The target is an SgcJ/EcaC family oxidoreductase from Bacteroidota.

Target sequence: MIWKIFLFRKQEAMTDEQIIRDKITTLGDIFKNPNDELFNTLFTADCDYITFMGEHLKGIKENLRVHTALANNWLFKGAELFTDIKQIKFPAENVAIVIATGAIKFRWQKKVNKKRLSINTNVFVKQNADWKIASFQNNRIKAPNFIQRLMMGK

Starting minibinder sequence: MSRFVREALELLRRLFQRVAREDGGFTEDGAYVHRYVYVYFASDGDLDDIREFIAPFEAHLRSM

Backbone model:
Amino acid sequence: MIWKIFLFRKQEAMTDEQIIRDKITTLGDIFKNPNDELFNTLFTADCDYITFMGEHLKGIKENLRVHTALANNWLFKGAELFTDIKQIKFPAENVAIVIATGAIKFRWQKKVNKKRLSINTNVFVKQNADWKIASFQNNRIKAPNFIQRLMMGK
Amino acid sequence: MSRFVREALELLRRLFQRVAREDGGFTEDGAYVHRYVYVYFASDGDLDDIREFIAPFEAHLRSM
Repeated sequence: MIWKIFLFRKQEAMTDEQIIRDKITTLGDIFKNPNDELFNTLFTADCDYITFMGEHLKGIKENLRVHTALANNWLFKGAELFTDIKQIKFPAENVAIVIATGAIKFRWQKKVNKKRLSINTNVFVKQNADWKIASFQNNRIKAPNFIQRLMMGK
Repeated sequence: MSRFVREALELLRRLFQRVAREDGGFTEDGAYVHRYVYVYFASDGDLDDIREFIAPFEAHLRSM
């Protein structure tokens, strides 16, 4: 009895960081199979989601609607969001900020196109021992091209 | 205009035409998808990347 209690508590004592990393991995599915259960697992109900286009999606329903529209288009069939966590910080016990890069891998690609990388900020809040994204902002990474580097002395 | 640039623009044009036909017209959701595809593929101005990025499914676009 006590041994099983310790094992159960060990499973429930997953680190906050590991929970957050698992949520970021699960984000890969928002382009592949968007649905209510997935989005409720990832986002707060009133989440702010700012796309790489600078569009502000207000609330989980608007976020789900637009991702569903993308997934229903033949172009996005089989598409996946790949992420790479660059930094996790805990400015407060119940707040985490994650910096990650992301890219969409379309079905005809063997690997992600590094020229289409974005960088994002994910603000997580902890509620009832779970972590959800309350704010997401995404930007396309634009490195200086060769001409621009010459003009900047690099 | 170079041949390379013209080919990249033509592939992009075919991609947009295909996307518009697949969403069944001009719904709000379809307009969102079209704008997303335009910004994702075209608006960063890297025509070399656009051509190389969509070239592998060029035969697929032509068969449509």

All structures and effects described here are model predictions, untested by experiment.

The first mutant changes binder Tyr32 to Phe and Val37 to Pro, both in helix 2. In the starting design, the initial baseline, Tyr32 rests against target Met53, Val66 and Leu70, and Val37 against target Leu75 and Phe76. Predicted affinity is lower, and the binder cannot be placed reliably on the target. Proline probably disrupts the helix, although loss of the tyrosine hydroxyl may also contribute.

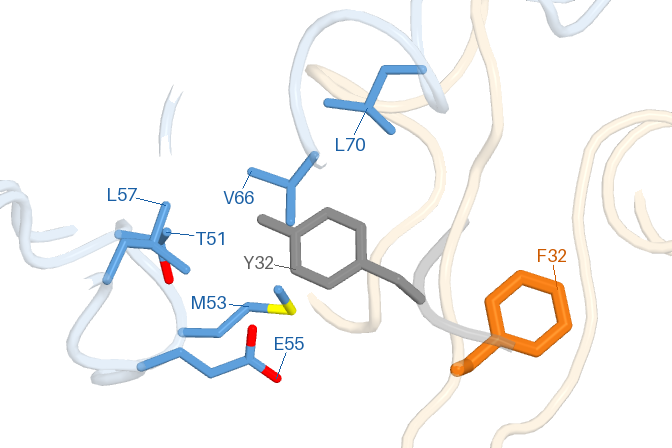
Tyr32 to Phe, overlaid on the baseline pose near target Met53, Val66 and Leu70, with the old side chain gray, the new one orange and target residues blue. Here and below, any dashes link polar atoms that lie close in one sampled model; the description keeps to bonds found in a majority of the models.

The second mutant combines Glu22 to Trp, in helix 1, with Tyr32 to Lys. Glu22 lies against target Trp74, while Tyr32 covers the nonpolar patch just described. The pair scores below the baseline. No dependable binding geometry emerges, but a charged lysine plausibly makes a poor substitute for an aromatic ring on that patch.

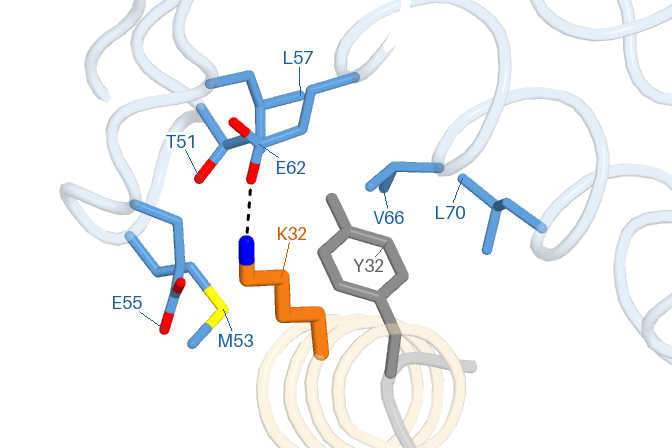
Tyr32 to Lys, near target Met53, Glu55, Val66 and Leu70.

Next, Asp29 to Phe in helix 2 accompanies Ile50 to Trp in helix 3. Asp29 forms a salt bridge with target Arg65 and touches Ala69, whereas Ile50 only grazes target Arg116. The modelled interaction gets weaker, and the pose is uncertain. Phenylalanine cannot preserve the charge pair, and tryptophan may crowd its neighbours; either could account for the decline.

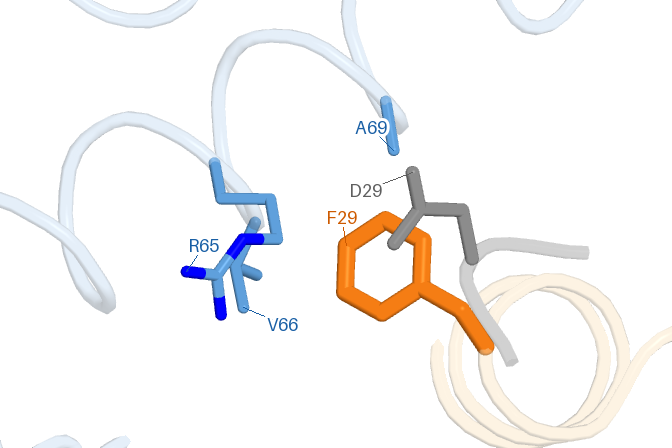
Asp29 to Phe, beside target Arg65, Val66 and Ala69.

Another mutant pairs Tyr32 to Ile, over the target's Met53 patch, with Asp49 to Tyr. From helix 3, Asp49 hydrogen-bonds to target Asn113, contacts Lys115 and forms a salt bridge with Arg116. Predicted affinity falls, with no trustworthy complex to inspect. The likely costs are the lost negative charge and the exchange of a broad ring for a shorter, branched side chain.

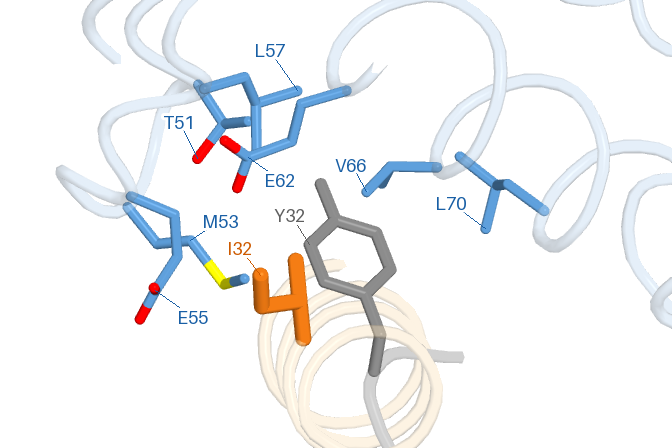
Tyr32 to Ile, among target Met53, Glu55, Val66 and Leu70.

Tyr36 to His and Tyr40 to Gln alter successive turns of helix 2. Tyr36 nestles among target Phe31, Phe52, Met53, Leu70, Phe76 and Ile104. Tyr40 meets target Phe52, Ile104, Phe106 and Arg116, with backbone hydrogen bonds to Arg116 and Arg140. This mutant scores below the baseline, and its placement is unresolved. A smaller, more polar residue in the hydrophobic pocket around binder position 36 is a reasonable suspect, though neither mutation is tested alone.

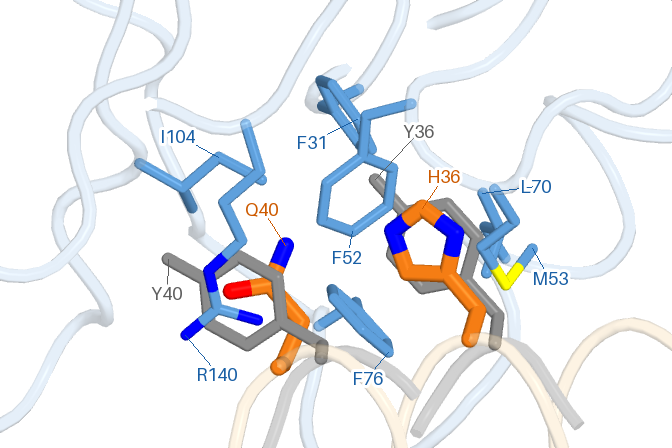
Tyr36 to His and Tyr40 to Gln, with target Phe52, Met53, Phe76, Ile104 and Arg140.

Phe41 to Asp is then combined with Ile50 to Val. Phe41, in helix 2, leans on target Phe106 and makes a backbone hydrogen bond to Arg116, which binder Ile50 scarcely reaches. The result is a weaker modelled interaction without a well-defined pose. Putting a carboxylate beside an aromatic surface is probably unfavorable, and the smaller valine might loosen the binder's own packing.

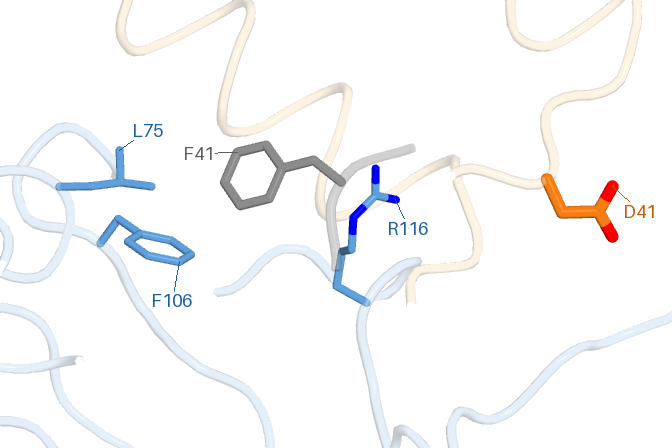
Phe41 to Asp, overlaid on the baseline pose near target Leu75, Phe106 and Arg116.

The seventh mutant carries Gly30 to Asp in helix 2 and Pro56 to Ala in helix 3. Gly30 has no persistent target contact, and Pro56 just brushes target Trp108. Predicted affinity is far higher, and this mutant becomes the baseline. Asp30 hydrogen-bonds to target Asn73, and Ala56 settles against Trp108. Elsewhere, binder Tyr32 gains a hydrogen bond to target Glu55 and binder Tyr40 to the backbone of target Ile104. Binder Val33 trades target Ala69 for Phe76, while binder Arg18 and Glu22 leave target Trp74. Glycine and proline both tend to destabilize helices, so a steadier fold may add to the benefit of the new contacts.

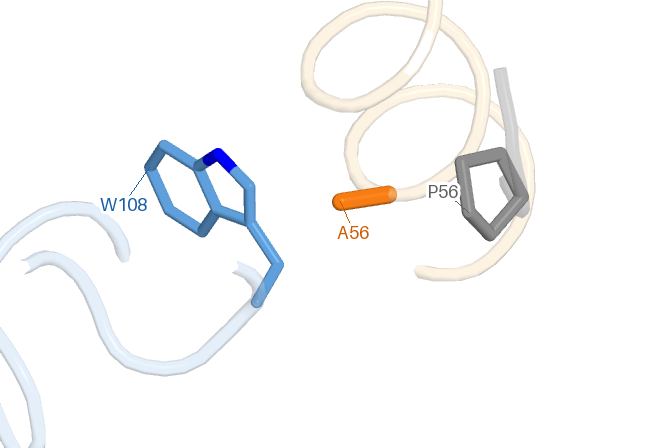
Pro56 to Ala beside target Trp108, with the previous binder overlaid on the new pose.

On this background come Ser43 to Asp in helix 2 and His60 to Tyr in helix 3. Ser43 hydrogen-bonds to target Arg140, and His60 both touches and hydrogen-bonds to target Trp74. The mutant scores below the baseline. Asp43 forms salt bridges with target Arg140 and Lys142, while Tyr60 stays against Trp74 without the hydrogen bond. Exposed charge pairs often yield little net benefit, and here they may fail to offset that loss.

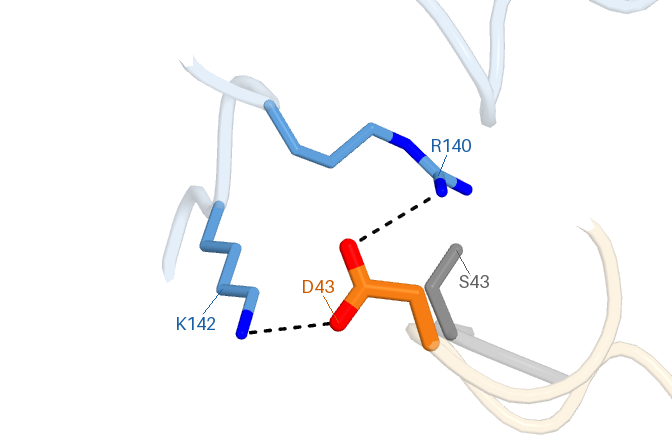
Ser43 to Asp, with target Arg140 and Lys142.

Phe57 to Leu and His60 to Ala change helix 3 residues that both contact target Trp74, the histidine also through its hydrogen bond. The modelled interaction gets much weaker. Leu57 only skims target Leu75, and Ala60 still touches Trp74 but offers no polar group. Binder Leu15 reaches Trp74, yet the bond between binder Asp30 and target Asn73 disappears. Losing hydrogen bonds along this part of the target may matter more than losing the ring at position 57.

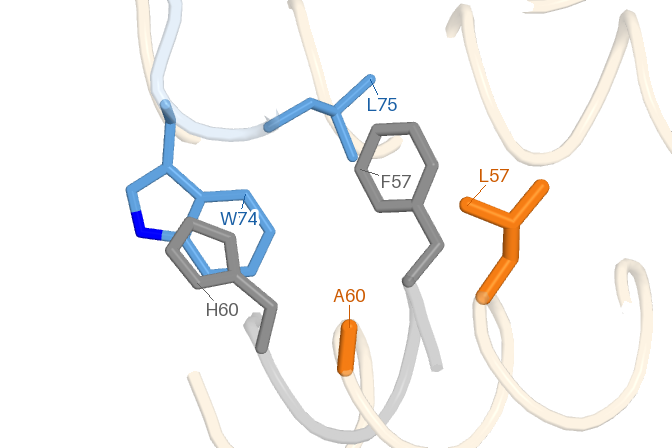
His60 to Ala and Phe57 to Leu near target Trp74 and Leu75, with the baseline overlaid on the mutant pose.

The next mutant joins Asp30 to His with Asp46 to Tyr. Asp30 bonds to target Asn73, while Asp46, in the loop after helix 2, hydrogen-bonds to target Asn113 and pairs with the charge of Lys115. Predicted affinity drops sharply. His30 hardly meets Asn73, and Tyr46 exchanges the aspartate's contacts for a backbone hydrogen bond to target Arg116. Binder Phe41 also loses packing against target Trp108 and Arg116. Short acidic side chains seem to suit these polar sites better than rings, though their separate contributions are unknown.

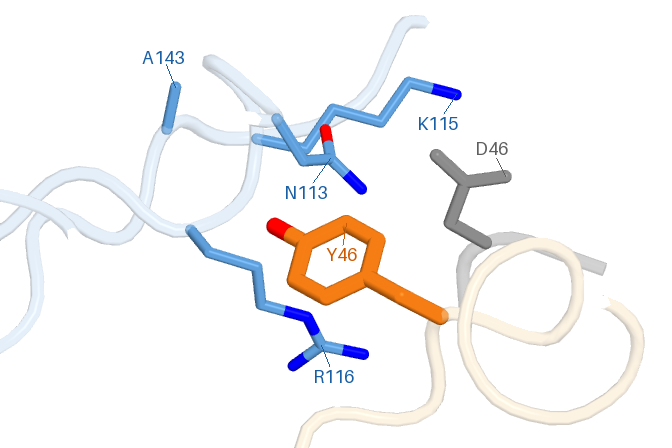
Asp46 to Tyr, near target Asn113, Lys115 and Arg116.

Asp46 to Gly and His60 to Phe revisit the binder's contacts with target Asn113 and Lys115 and with target Trp74, respectively. Together they score far below the baseline. Gly46 makes no lasting contact, and nearby binder Asp44 and Asp49 lose some of theirs. Phe60 lies against target Trp74 and Arg107 but cannot supply histidine's hydrogen bond. Aromatic packing apparently does not make up for the missing polar contacts, and glycine may also slacken the loop.

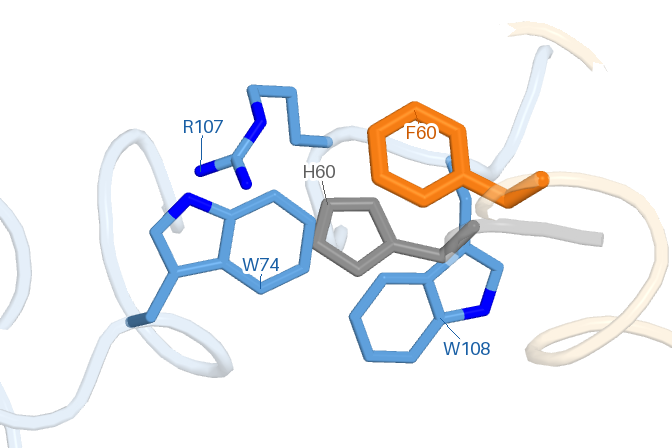
His60 to Phe near target Trp74, Arg107 and Trp108, with the baseline overlaid on the mutant pose.

Back in helix 2, Tyr40 to Ser is paired with Asp44 to Ala. Tyr40 spans target Phe52, Ile104, Phe106, Arg116 and Arg140, and Asp44 contacts target Lys115 and forms a salt bridge with Arg116. The modelled interaction gets stronger, so both mutations are carried forward. Ser40 retains contact with Phe52 and hydrogen-bonds to Arg140 through both backbone and side chain, while Ala44 still rests on Lys115 and Arg116. Much contact is lost, including some from binder Phe41 and Asp49, so the contacts do not readily explain the gain. Reduced crowding or alanine's preference for helices may contribute.

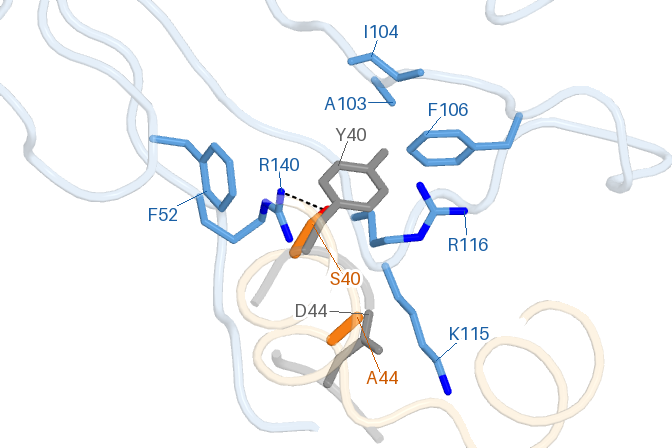
Tyr40 to Ser and Asp44 to Ala, with target Phe52, Ile104, Lys115, Arg116 and Arg140.

Phe53 to Leu and Phe57 to Val follow in helix 3, where Phe53 touches target Leu75 and Trp108 and Phe57 touches target Trp74. Predicted affinity is higher, making this mutant the baseline. Leu53 keeps Trp108, Val57 keeps Trp74, and binder Phe16 in helix 1 now reaches Leu75. Smaller hydrophobic side chains may let the helices fit more comfortably around the target's bulky tryptophans. The result also points toward His60 to Ala as the costlier change in the earlier Leu57 mutant, without proving it.

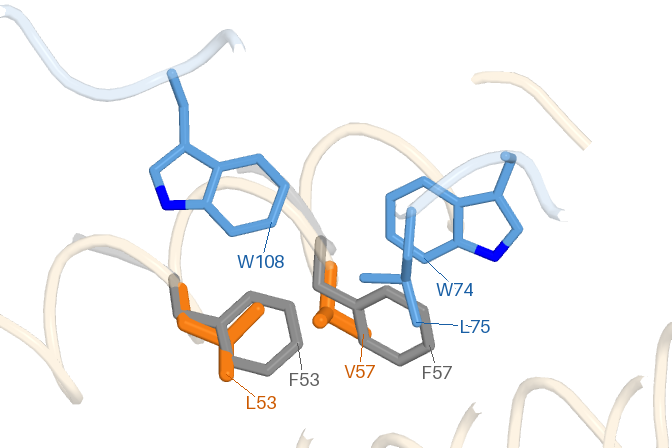
Phe53 to Leu and Phe57 to Val, beside target Trp74, Leu75 and Trp108.

Phe16 to Lys and Asp30 to Asn alter the residues that meet target Leu75 and Asn73, respectively. This combination scores far below the baseline. Lys16 has no stable partner on the target, and Asn30 makes only glancing contact with Asn73. Lysine is presumably a poor match for leucine, and the neutral amide may accept a hydrogen bond less effectively than the carboxylate, consistent with the loss of that bond with histidine.

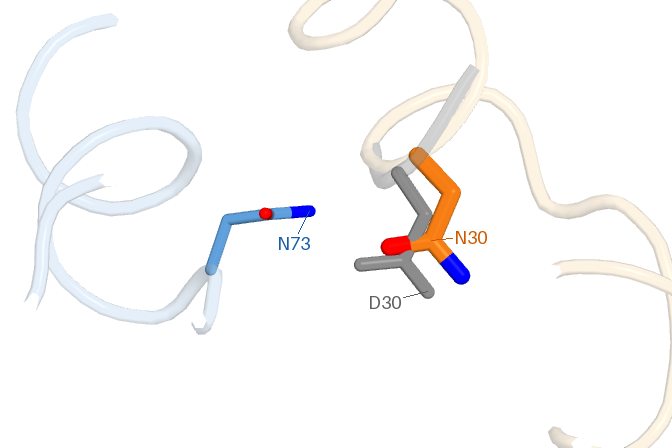
Asp30 to Asn, next to target Asn73.

Ser43 to Asn is tried with Glu52 to Phe. Ser43 bonds to target Arg140, while Glu52, in helix 3, lies at the fringe of target Trp108 and Gln109. Predicted affinity is essentially unchanged, and the baseline is retained. Asn43 preserves the Arg140 bond and adds a backbone hydrogen bond to target Lys142, whereas Phe52 hardly engages Trp108. The likely reading is that one mutation conserves a polar role and the other sits too far out to matter.

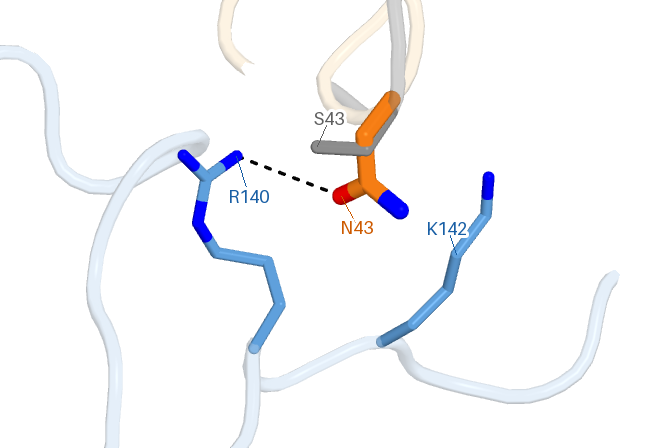
Ser43 to Asn, with target Arg140 and Lys142.

A further mutant combines Ala44 to Glu with His60 to Val. Ala44 sits against target Lys115 and Arg116, and His60 holds its hydrogen bond to target Trp74. The modelled interaction becomes far weaker. Glu44 touches only Lys115 and forms no salt bridge despite its basic surroundings, and binder Asp46 loses its bond to target Asn113. Val60 contacts Trp74 without hydrogen bonding, a loss shared by every His60 replacement and therefore a likely contributor.

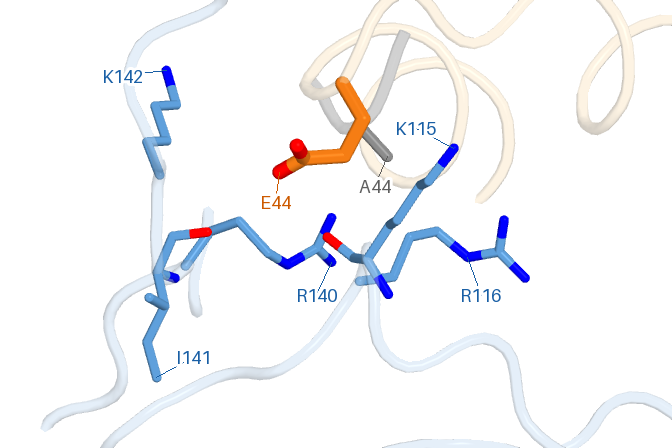
Ala44 to Glu, near target Lys115, Arg116, Arg140 and Lys142.

The best design overall carries Gly30 to Asp, Tyr40 to Ser, Asp44 to Ala, Phe53 to Leu, Pro56 to Ala and Phe57 to Val. Its predicted affinity is far higher than that of the starting design, and its interface is modelled with confidence.

Final sequence: MSRFVREALELLRRLFQRVAREDGGFTEDDAYVHRYVYVSFASAGDLDDIRELIAAVEAHLRSM

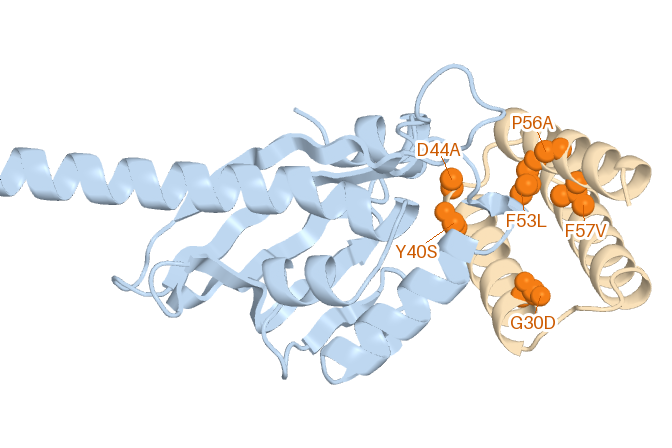
The final complex, with the target pale blue, the binder pale orange and side chains that differ from the start as orange spheres.

For this target, the predictions favor a central helix that presents aromatic Tyr32 and Tyr36, with Val33, Val37 and Val39, to the hydrophobic surface of target Phe52, Met53, Leu70, Leu75 and Phe76. Binder Phe16 and Phe41 extend that cover to target Leu75 and Phe106. Compact side chains are preferred nearby: Ser40 and Ala44 beside the target's basic residues, and Leu53, Ala56 and Val57 against its tryptophans.

Around this core, the favored polar pairs place binder Asp29 at target Arg65, Asp30 at target Asn73, Asp46 and Asp49 along the target loop bearing Asn113, Lys115 and Arg116, and His60 at target Trp74. A neutral hydrogen-bonding residue at binder position 43 appears to suit target Arg140. Because all mutations come in pairs, each individual preference remains an inference. With that caution, the predictions argue against proline or glycine in the contacting helices, charges on the hydrophobic face, and giving up the hydrogen bonds at binder positions 30, 46 and 60 in exchange for extra bulk or added acidic groups elsewhere.